Engineer: The target is the ParE toxin of the parDE type II toxin-antitoxin system from Alphaproteobacteria.

Target sequence: MAKLIVSPQAELDTATIVAMLTDTAGTSVAERYRRDFEELFERFTKFPTSGSPRRSLSRYARIGVVAPYVVIYEHRGETVRIVRVLDGRRNITRKLVRE

Starting minibinder: EEEKLFKFLLRYIRYALRRLARSKKSKSRENREVFKRLDRLFRNMTRYLRSKNTPQSRRQLRELRRERKEFDRIVRRFR

Predicted starting complex, target first:
Amino acid sequence: MAKLIVSPQAELDTATIVAMLTDTAGTSVAERYRRDFEELFERFTKFPTSGSPRRSLSRYARIGVVAPYVVIYEHRGETVRIVRVLDGRRNITRKLVRE
Amino acid sequence: EEEKLFKFLLRYIRYALRRLARSKKSKSRENREVFKRLDRLFRNMTRYLRSKNTPQSRRQLRELRRERKEFDRIVRRFR
Repeated sequence: MAKLIVSPQAELDTATIVAMLTDTAGTSVAERYRRDFEELFERFTKFPTSGSPRRSLSRYARIGVVAPYVVIYEHRGETVRIVRVLDGRRNITRKLVRE
Repeated sequence: EEEKLFKFLLRYIRYALRRLARSKKSKSRENREVFKRLDRLFRNMTRYLRSKNTPQSRRQLRELRRERKEFDRIVRRFR
């Protein structure tokens, strides 16, 4: 299993999404998304290459999905680093990922 | 479920505040974005807890407000 690192920005991305969902869709929906993000991150530690490569973002960048959100991670060596969690309907660029 | 979600979000808030309080890069774009996101998170959580209006949610709101005061103090340091 790879080592999981969740960046401070990705943690805040996730928390912001879950807080918004609590307000707009209710606690049941928000808890389901919180769990789905956690499970996807765990899956990347077991299957680090399961996400689609996205070399336009970086050499090691890969993408997984908790619809409609995109989880951007990097797999390098024995480490999986969750970089950002963003609304997949946005135009996802290097600049946006690095904000 | 409610308690687990609240503790998840509160733990992240405390972590983020600790990191910001120790940061020496007050004018960085990264820190300004974190300030904006935390402010939004505090507002969203406050609205949610007010709507619940239970003894538990009132206790949670008091805890959240203490963290909000710390956030406001940190923001003033970095202006």

Analyst: All the structures and binding effects discussed here are computed predictions rather than measurements.

Engineer: Does R to W at binder position 37 hurt or help binding?

Analyst: It is predicted to hurt. R37, on the binder's second helix, lies against target L12 and forms a salt bridge with target D13, despite the like charge of target R84 nearby. With tryptophan, the binder cannot be placed reliably. A bulky neutral ring is probably a poor substitute for that charge pair. The starting design remains the incumbent.

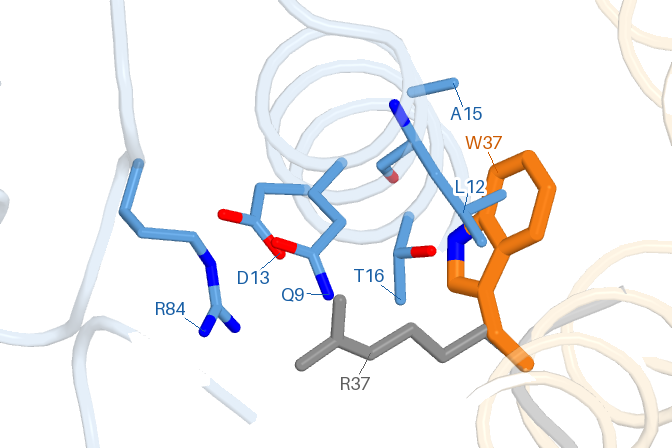
R to W at binder position 37, overlaid on the earlier pose, with the old side chain gray, the new one orange and target residues including L12, D13 and R84 blue. Dashes in these pictures mark polar contacts in a single prediction; only those that persist from model to model count as bonds in the text.

Engineer: Would swapping the incumbent for a design with Y to I at position 12 improve our hit?

Analyst: Yes, a large predicted improvement. On the first helix, tyrosine touches target E11, L12 and A15 and hydrogen bonds to the backbone of target P8 and L12. Isoleucine keeps the packing without the hydrogen bonds. Binder L5 gains target A30 and R34, and binder L9 gains target V18, though binder Y48 loses target T27. The smaller side chain may let the helix settle more closely. This design becomes the incumbent.

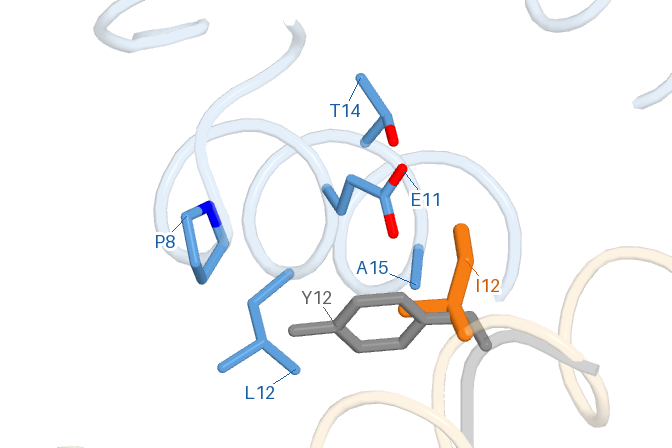
Y to I at binder position 12, with target P8, E11, L12 and A15.

Engineer: Would L to V at position 38 hurt the binder's grip?

Analyst: No, predicted binding holds steady. Leucine on the second helix rests against target L12, which the shorter valine only grazes. That contact seems to tolerate some loosening. The incumbent keeps leucine.

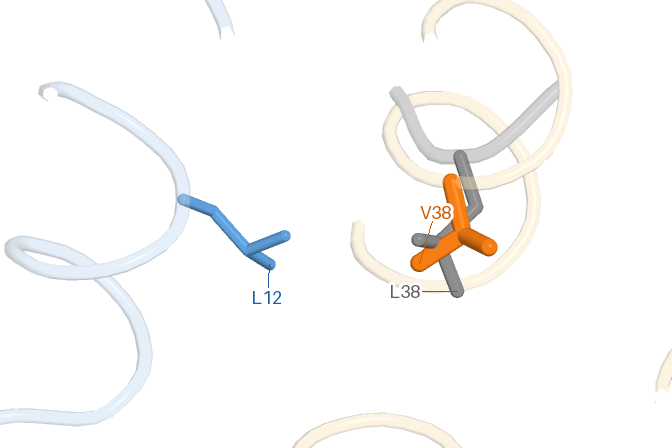
L to V at binder position 38, with target L12.

Engineer: Does L to M at position 5 cost us anything?

Analyst: Yes, a great deal of predicted binding is lost. L5, early in the first helix, nestles among target T27, A30, E31 and R34. Methionine reaches target V18, A30 and E31 instead. Binder R37 loses its backbone hydrogen bond to target L12 and its packing with target D13, although contacts with target T16 and E99 appear elsewhere. A longer, unbranched chain may seat the binder differently. Leucine stays.

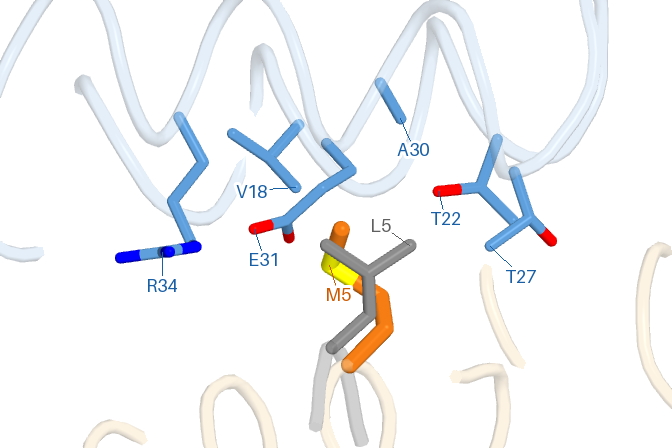
L to M at binder position 5, with target V18, T27, A30, E31 and R34.

Engineer: Assume L to E at position 5 is introduced. Is binding predicted to drop?

Analyst: Yes, it is predicted to drop sharply. Leucine's fit against target T27, A30, E31 and R34 gives way to an uncertain placement, so there are no new contacts to interpret. Partly burying a negative charge beside target E31 is plausibly costly. The incumbent stands.

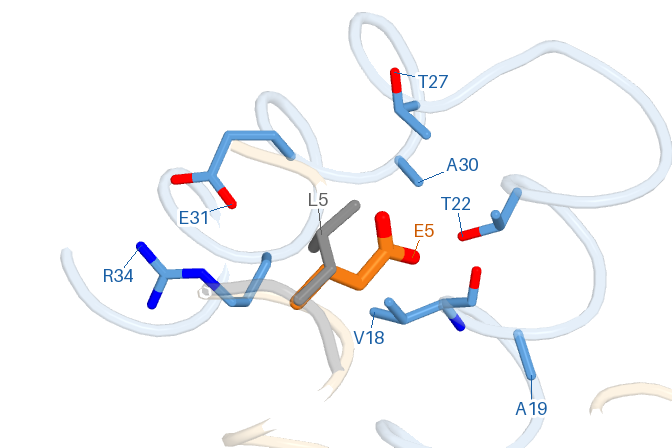
L to E at binder position 5, overlaid on the earlier pose, with target T27, A30, E31 and R34.

Engineer: Would you expect I to Y at position 12, L to M at position 41 and Y to A at position 48, together, to help engagement?

Analyst: No, they are expected to hinder it greatly. The binder shifts, and position 12 moves from target E11, L12 and A15 to A15, T16 and A19. On the second helix, position 41 trades target A15 for A19, while alanine at 48 gives up tyrosine's contact with target T22. Binder L5 also loses target R34. New contacts elsewhere apparently cannot compensate, but no single edit can be blamed. None is kept.

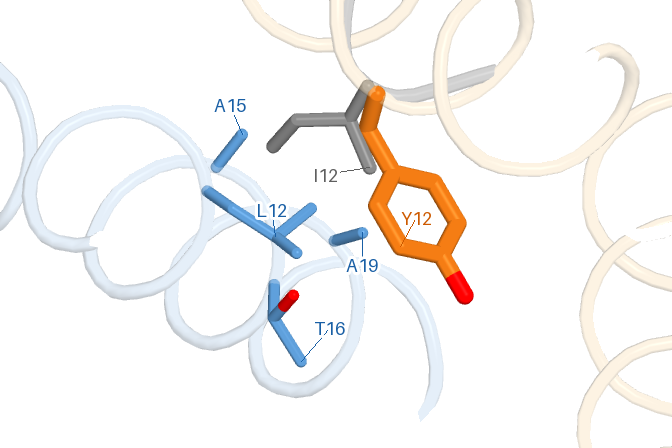
I to Y at binder position 12, with the old binder overlaid on the new pose beside target L12, A15, T16 and A19.

Engineer: Does L to M at position 38 hurt or help?

Analyst: It hurts predicted binding. Both side chains touch target L12, but with methionine, binder V34 loses that residue, and binder R37 loses its backbone hydrogen bond there and its packing with target D13. Contacts appear farther off, at target A19, D23 and E31. Since valine is tolerated, methionine's extra reach may disturb its neighbours. Leucine stays.

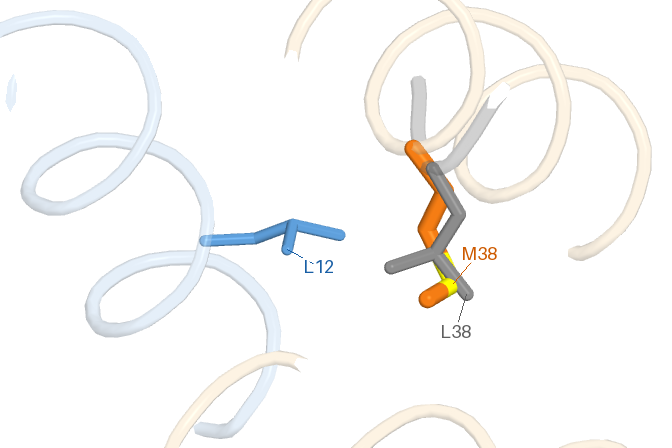
L to M at binder position 38, with target L12.

Engineer: Would a design with L to Y at position 5 improve on the incumbent?

Analyst: No, it is a large predicted setback, and no dependable binding arrangement emerges. The space leucine fills among target T27, A30, E31 and R34 may be too tight for an aromatic ring. The edit is dropped.

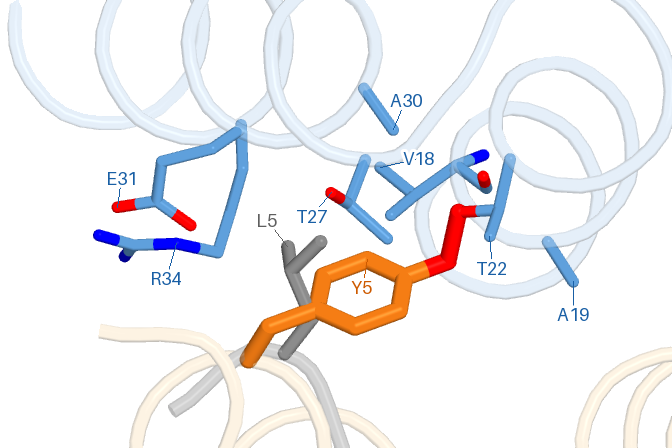
L to Y at binder position 5, with target T27, A30, E31 and R34.

Engineer: Would R to A at position 37 hurt the binder's grip?

Analyst: Yes, it greatly weakens modelled binding. Alanine still touches target L12, but loses arginine's hydrogen bond to that backbone and the salt bridge with target D13. Binder L5 also loses target R34, and binder I12 loses target L12. Together with the tryptophan result, this suggests that arginine's polar interactions matter more than bulk alone. Arginine stays.

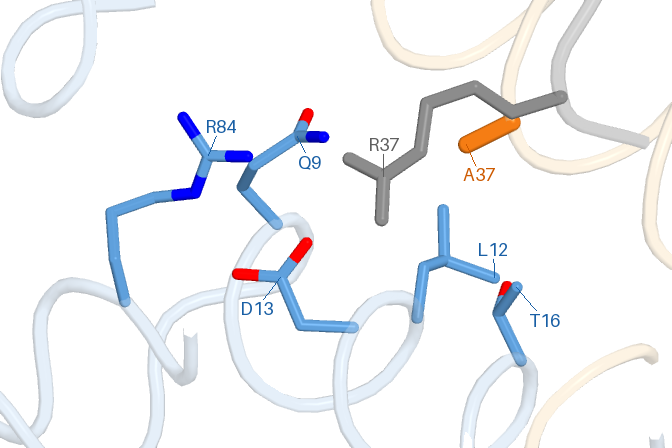
R to A at binder position 37, with target L12, D13 and R84.

Engineer: Does L to A at position 5 cost us any binding?

Analyst: Yes, the predicted loss is large, and the binder's placement becomes uncertain. A lone methyl group probably cannot fill the space leucine occupies between target T27, A30, E31 and R34. The incumbent is unchanged.

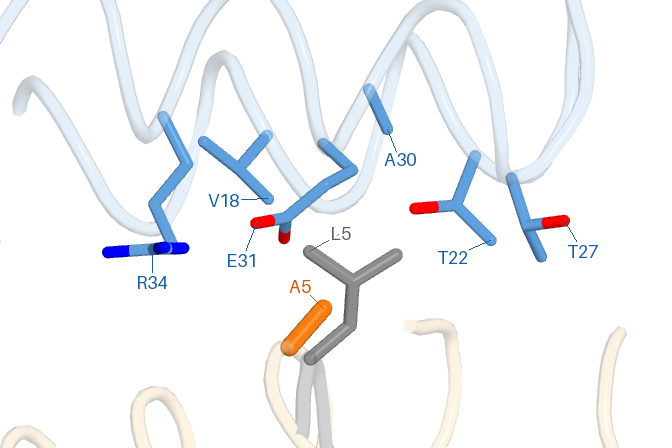
L to A at binder position 5, overlaid on the earlier pose, with target T27, A30, E31 and R34.

Engineer: Assume Y to R at position 15 is introduced. Is binding predicted to drop?

Analyst: No, it is predicted to rise. Tyrosine on the first helix only brushes target E11, whereas arginine forms a salt bridge with it. Binder R19 now pairs with the same glutamate, and binder E1 meets target E31, though binder I12 loses target L12. Positive charge around that acidic side chain is the likely benefit. This design becomes the incumbent.

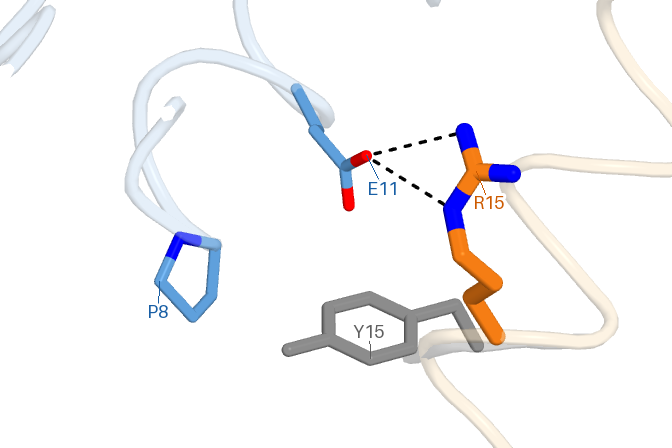
Y to R at binder position 15, with target P8 and E11.

Engineer: Would you expect E to Q at position 63 to help engagement?

Analyst: No, predicted engagement seems unaffected. This position is on the third helix, and neither side chain makes lasting contact with the target, which probably explains why removing the charge matters little. The edit is not kept.

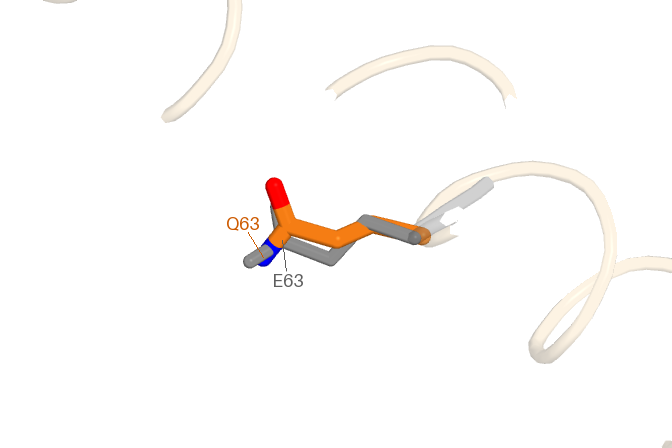
E to Q at binder position 63, with no target residue near enough to draw.

Engineer: Do E to N at position 1, I to S at position 12 and R to H at position 15 together hurt or help?

Analyst: They are predicted to hurt. At the binder's tip, glutamate touches target S28 and E31, while asparagine only skims E31. Serine at 12 keeps target E11 but loses target A15. Histidine at 15 replaces the salt bridge to target E11 with a hydrogen bond and packing. Binder R37 also loses its backbone hydrogen bond to target L12. Reduced nonpolar contact and weaker charge pairing could both contribute, but the effects cannot be separated. The incumbent stands.

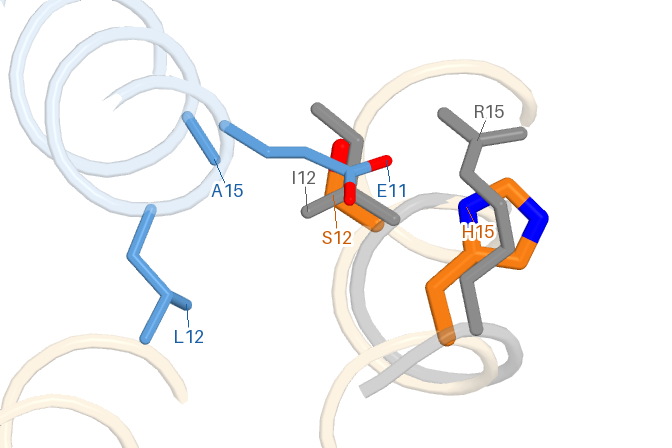
I to S at binder position 12 and R to H at position 15, with target E11, L12 and A15.

Engineer: Would a design with E to R at position 2 improve our hit?

Analyst: No, it is predicted to be a lateral change. Either side chain, at the start of the first helix, leans on target T27, and binder E1 loses its contact with target E31. The neutral threonine seems indifferent to the sign of the charge. The incumbent keeps glutamate.

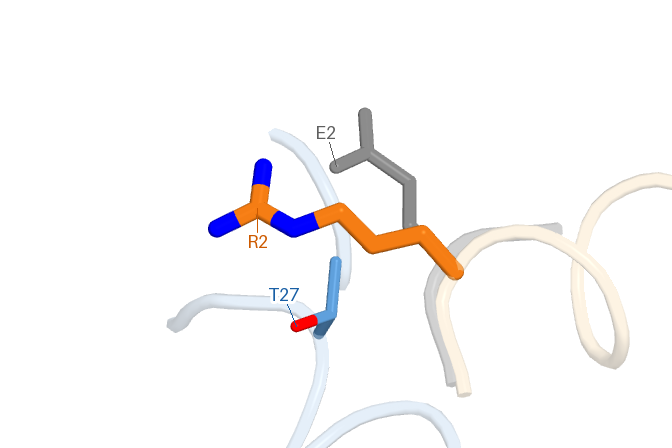
E to R at binder position 2, with target T27.

Engineer: Would E to Y at position 2, N to H at position 44 and R to H at position 47 together hurt the grip?

Analyst: No, they improve the modelled grip. Tyrosine keeps target T27 and adds target T22. On the second helix, positions 44 and 47 have no consistent contacts in the incumbent. As histidines, both hydrogen bond to target D23, and H44 also lies against target A19 and M20. Binder A16 gains target L12, while binder L5 loses target A30 and R34. Broader coverage of this patch may explain the gain, though no edit can take the credit alone. All three enter the incumbent.

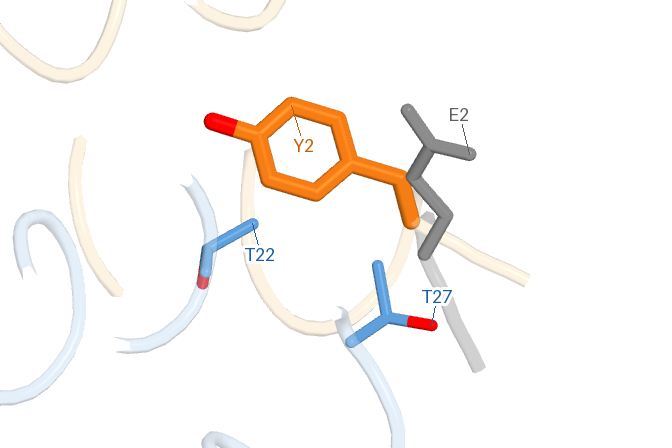
E to Y at binder position 2, with target T22 and T27.

Engineer: Assume L to K at position 5 is introduced. Is binding predicted to drop?

Analyst: Yes, a steep drop is predicted. Leucine now touches target T27 and E31, and with lysine the binder finds no convincing placement. Although lysine could in principle pair with target E31, the site appears to need leucine's nonpolar, branched shape. Leucine stays.

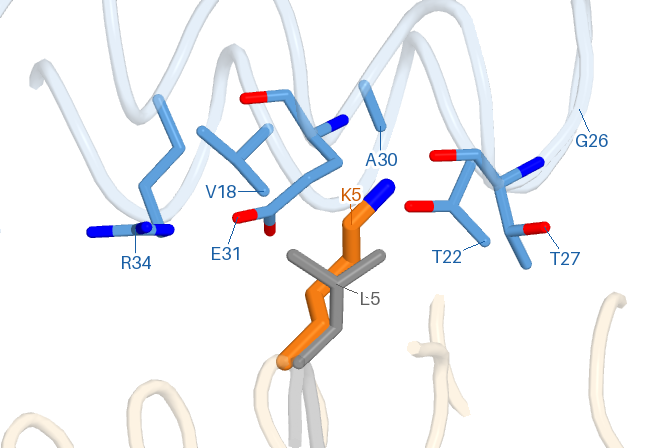
L to K at binder position 5, overlaid on the earlier pose, with target T27, A30, E31 and R34.

Engineer: Would you expect E to Q at position 33 to help engagement?

Analyst: No, computed engagement is about the same. Glutamate on the second helix touches the similarly charged target E99. Glutamine keeps the contact and removes the repulsion, which may be mild anyway at the target's chain end. The incumbent stands.

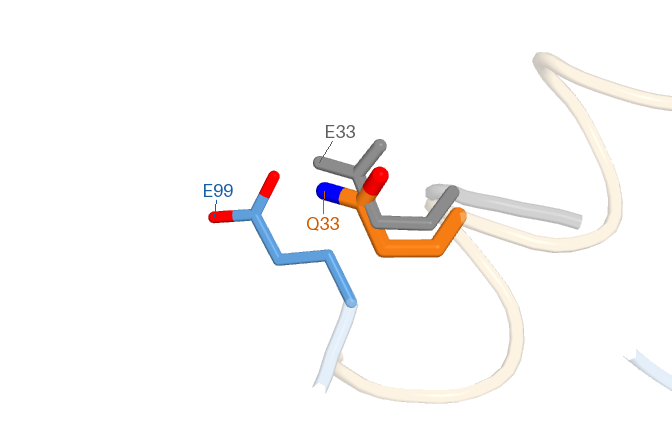
E to Q at binder position 33, with target E99.

Engineer: Does A to L at position 16 hurt or help?

Analyst: Neither, by prediction. Alanine on the first helix touches target L12, and leucine adds target P8 and E11. Binder L5 regains target A30 and R34, but binder H44 loses its hydrogen bond to target D23. The gains and losses may cancel, though the contacts do not settle it. Alanine stays.

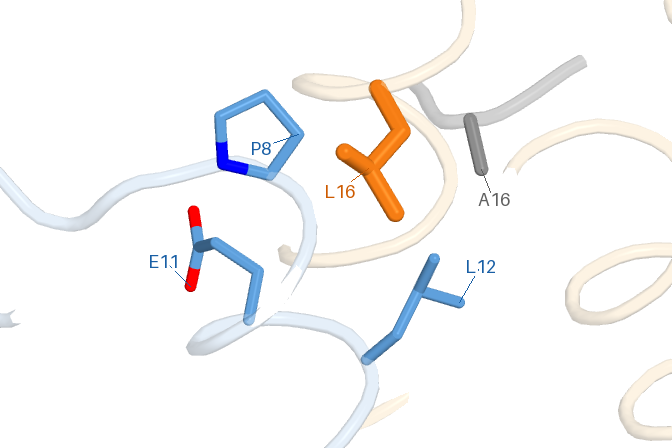
A to L at binder position 16, with target P8, E11 and L12.

Engineer: Which design is best overall?

Analyst: The incumbent with E to Y at position 2, Y to I at position 12, Y to R at position 15, N to H at position 44 and R to H at position 47. It is predicted to bind far better than the start, with a confidently modelled interface.

Final sequence: EYEKLFKFLLRIIRRALRRLARSKKSKSRENREVFKRLDRLFRHMTHYLRSKNTPQSRRQLRELRRERKEFDRIVRRFR

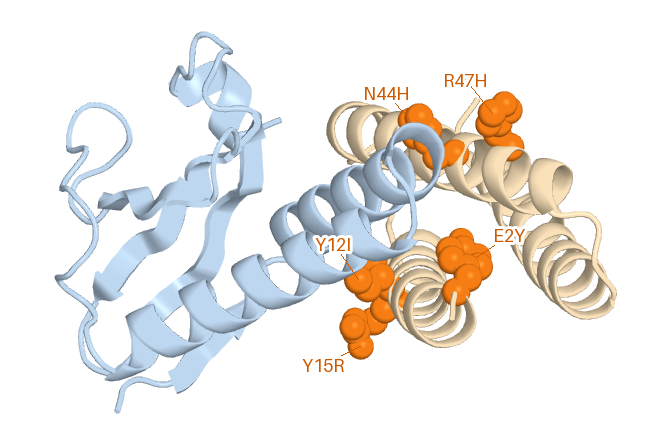
The whole final complex, with the target pale blue, the binder pale orange and side chains that differ from the start as orange spheres.

Engineer: What does this target want from a binder?

Analyst: The predictions favor two helices with closely fitted nonpolar side chains and polar partners for the target's acidic residues. On the binder's first helix, that means leucine at 5 against target T27 and E31, isoleucine at 12 against target E11 and A15, and arginine at 15 joining R19 around target E11. On the second, it means arginine at 37 for target D13, and leucine or valine at 38. Tyrosine at 2 near target T22 and histidines at 44 and 47 facing target D23 are favored as a set. Binder F8, L9, L41 and Y48 add packing, though no design isolates their roles.

The predictions disfavor small, charged, aromatic or unbranched replacements at 5, giving up arginine at 37, tyrosine at 12 and methionine at 38. Charge edits alone at 2, 33 or 63, and extra bulk at 16, offer no clear predicted gain.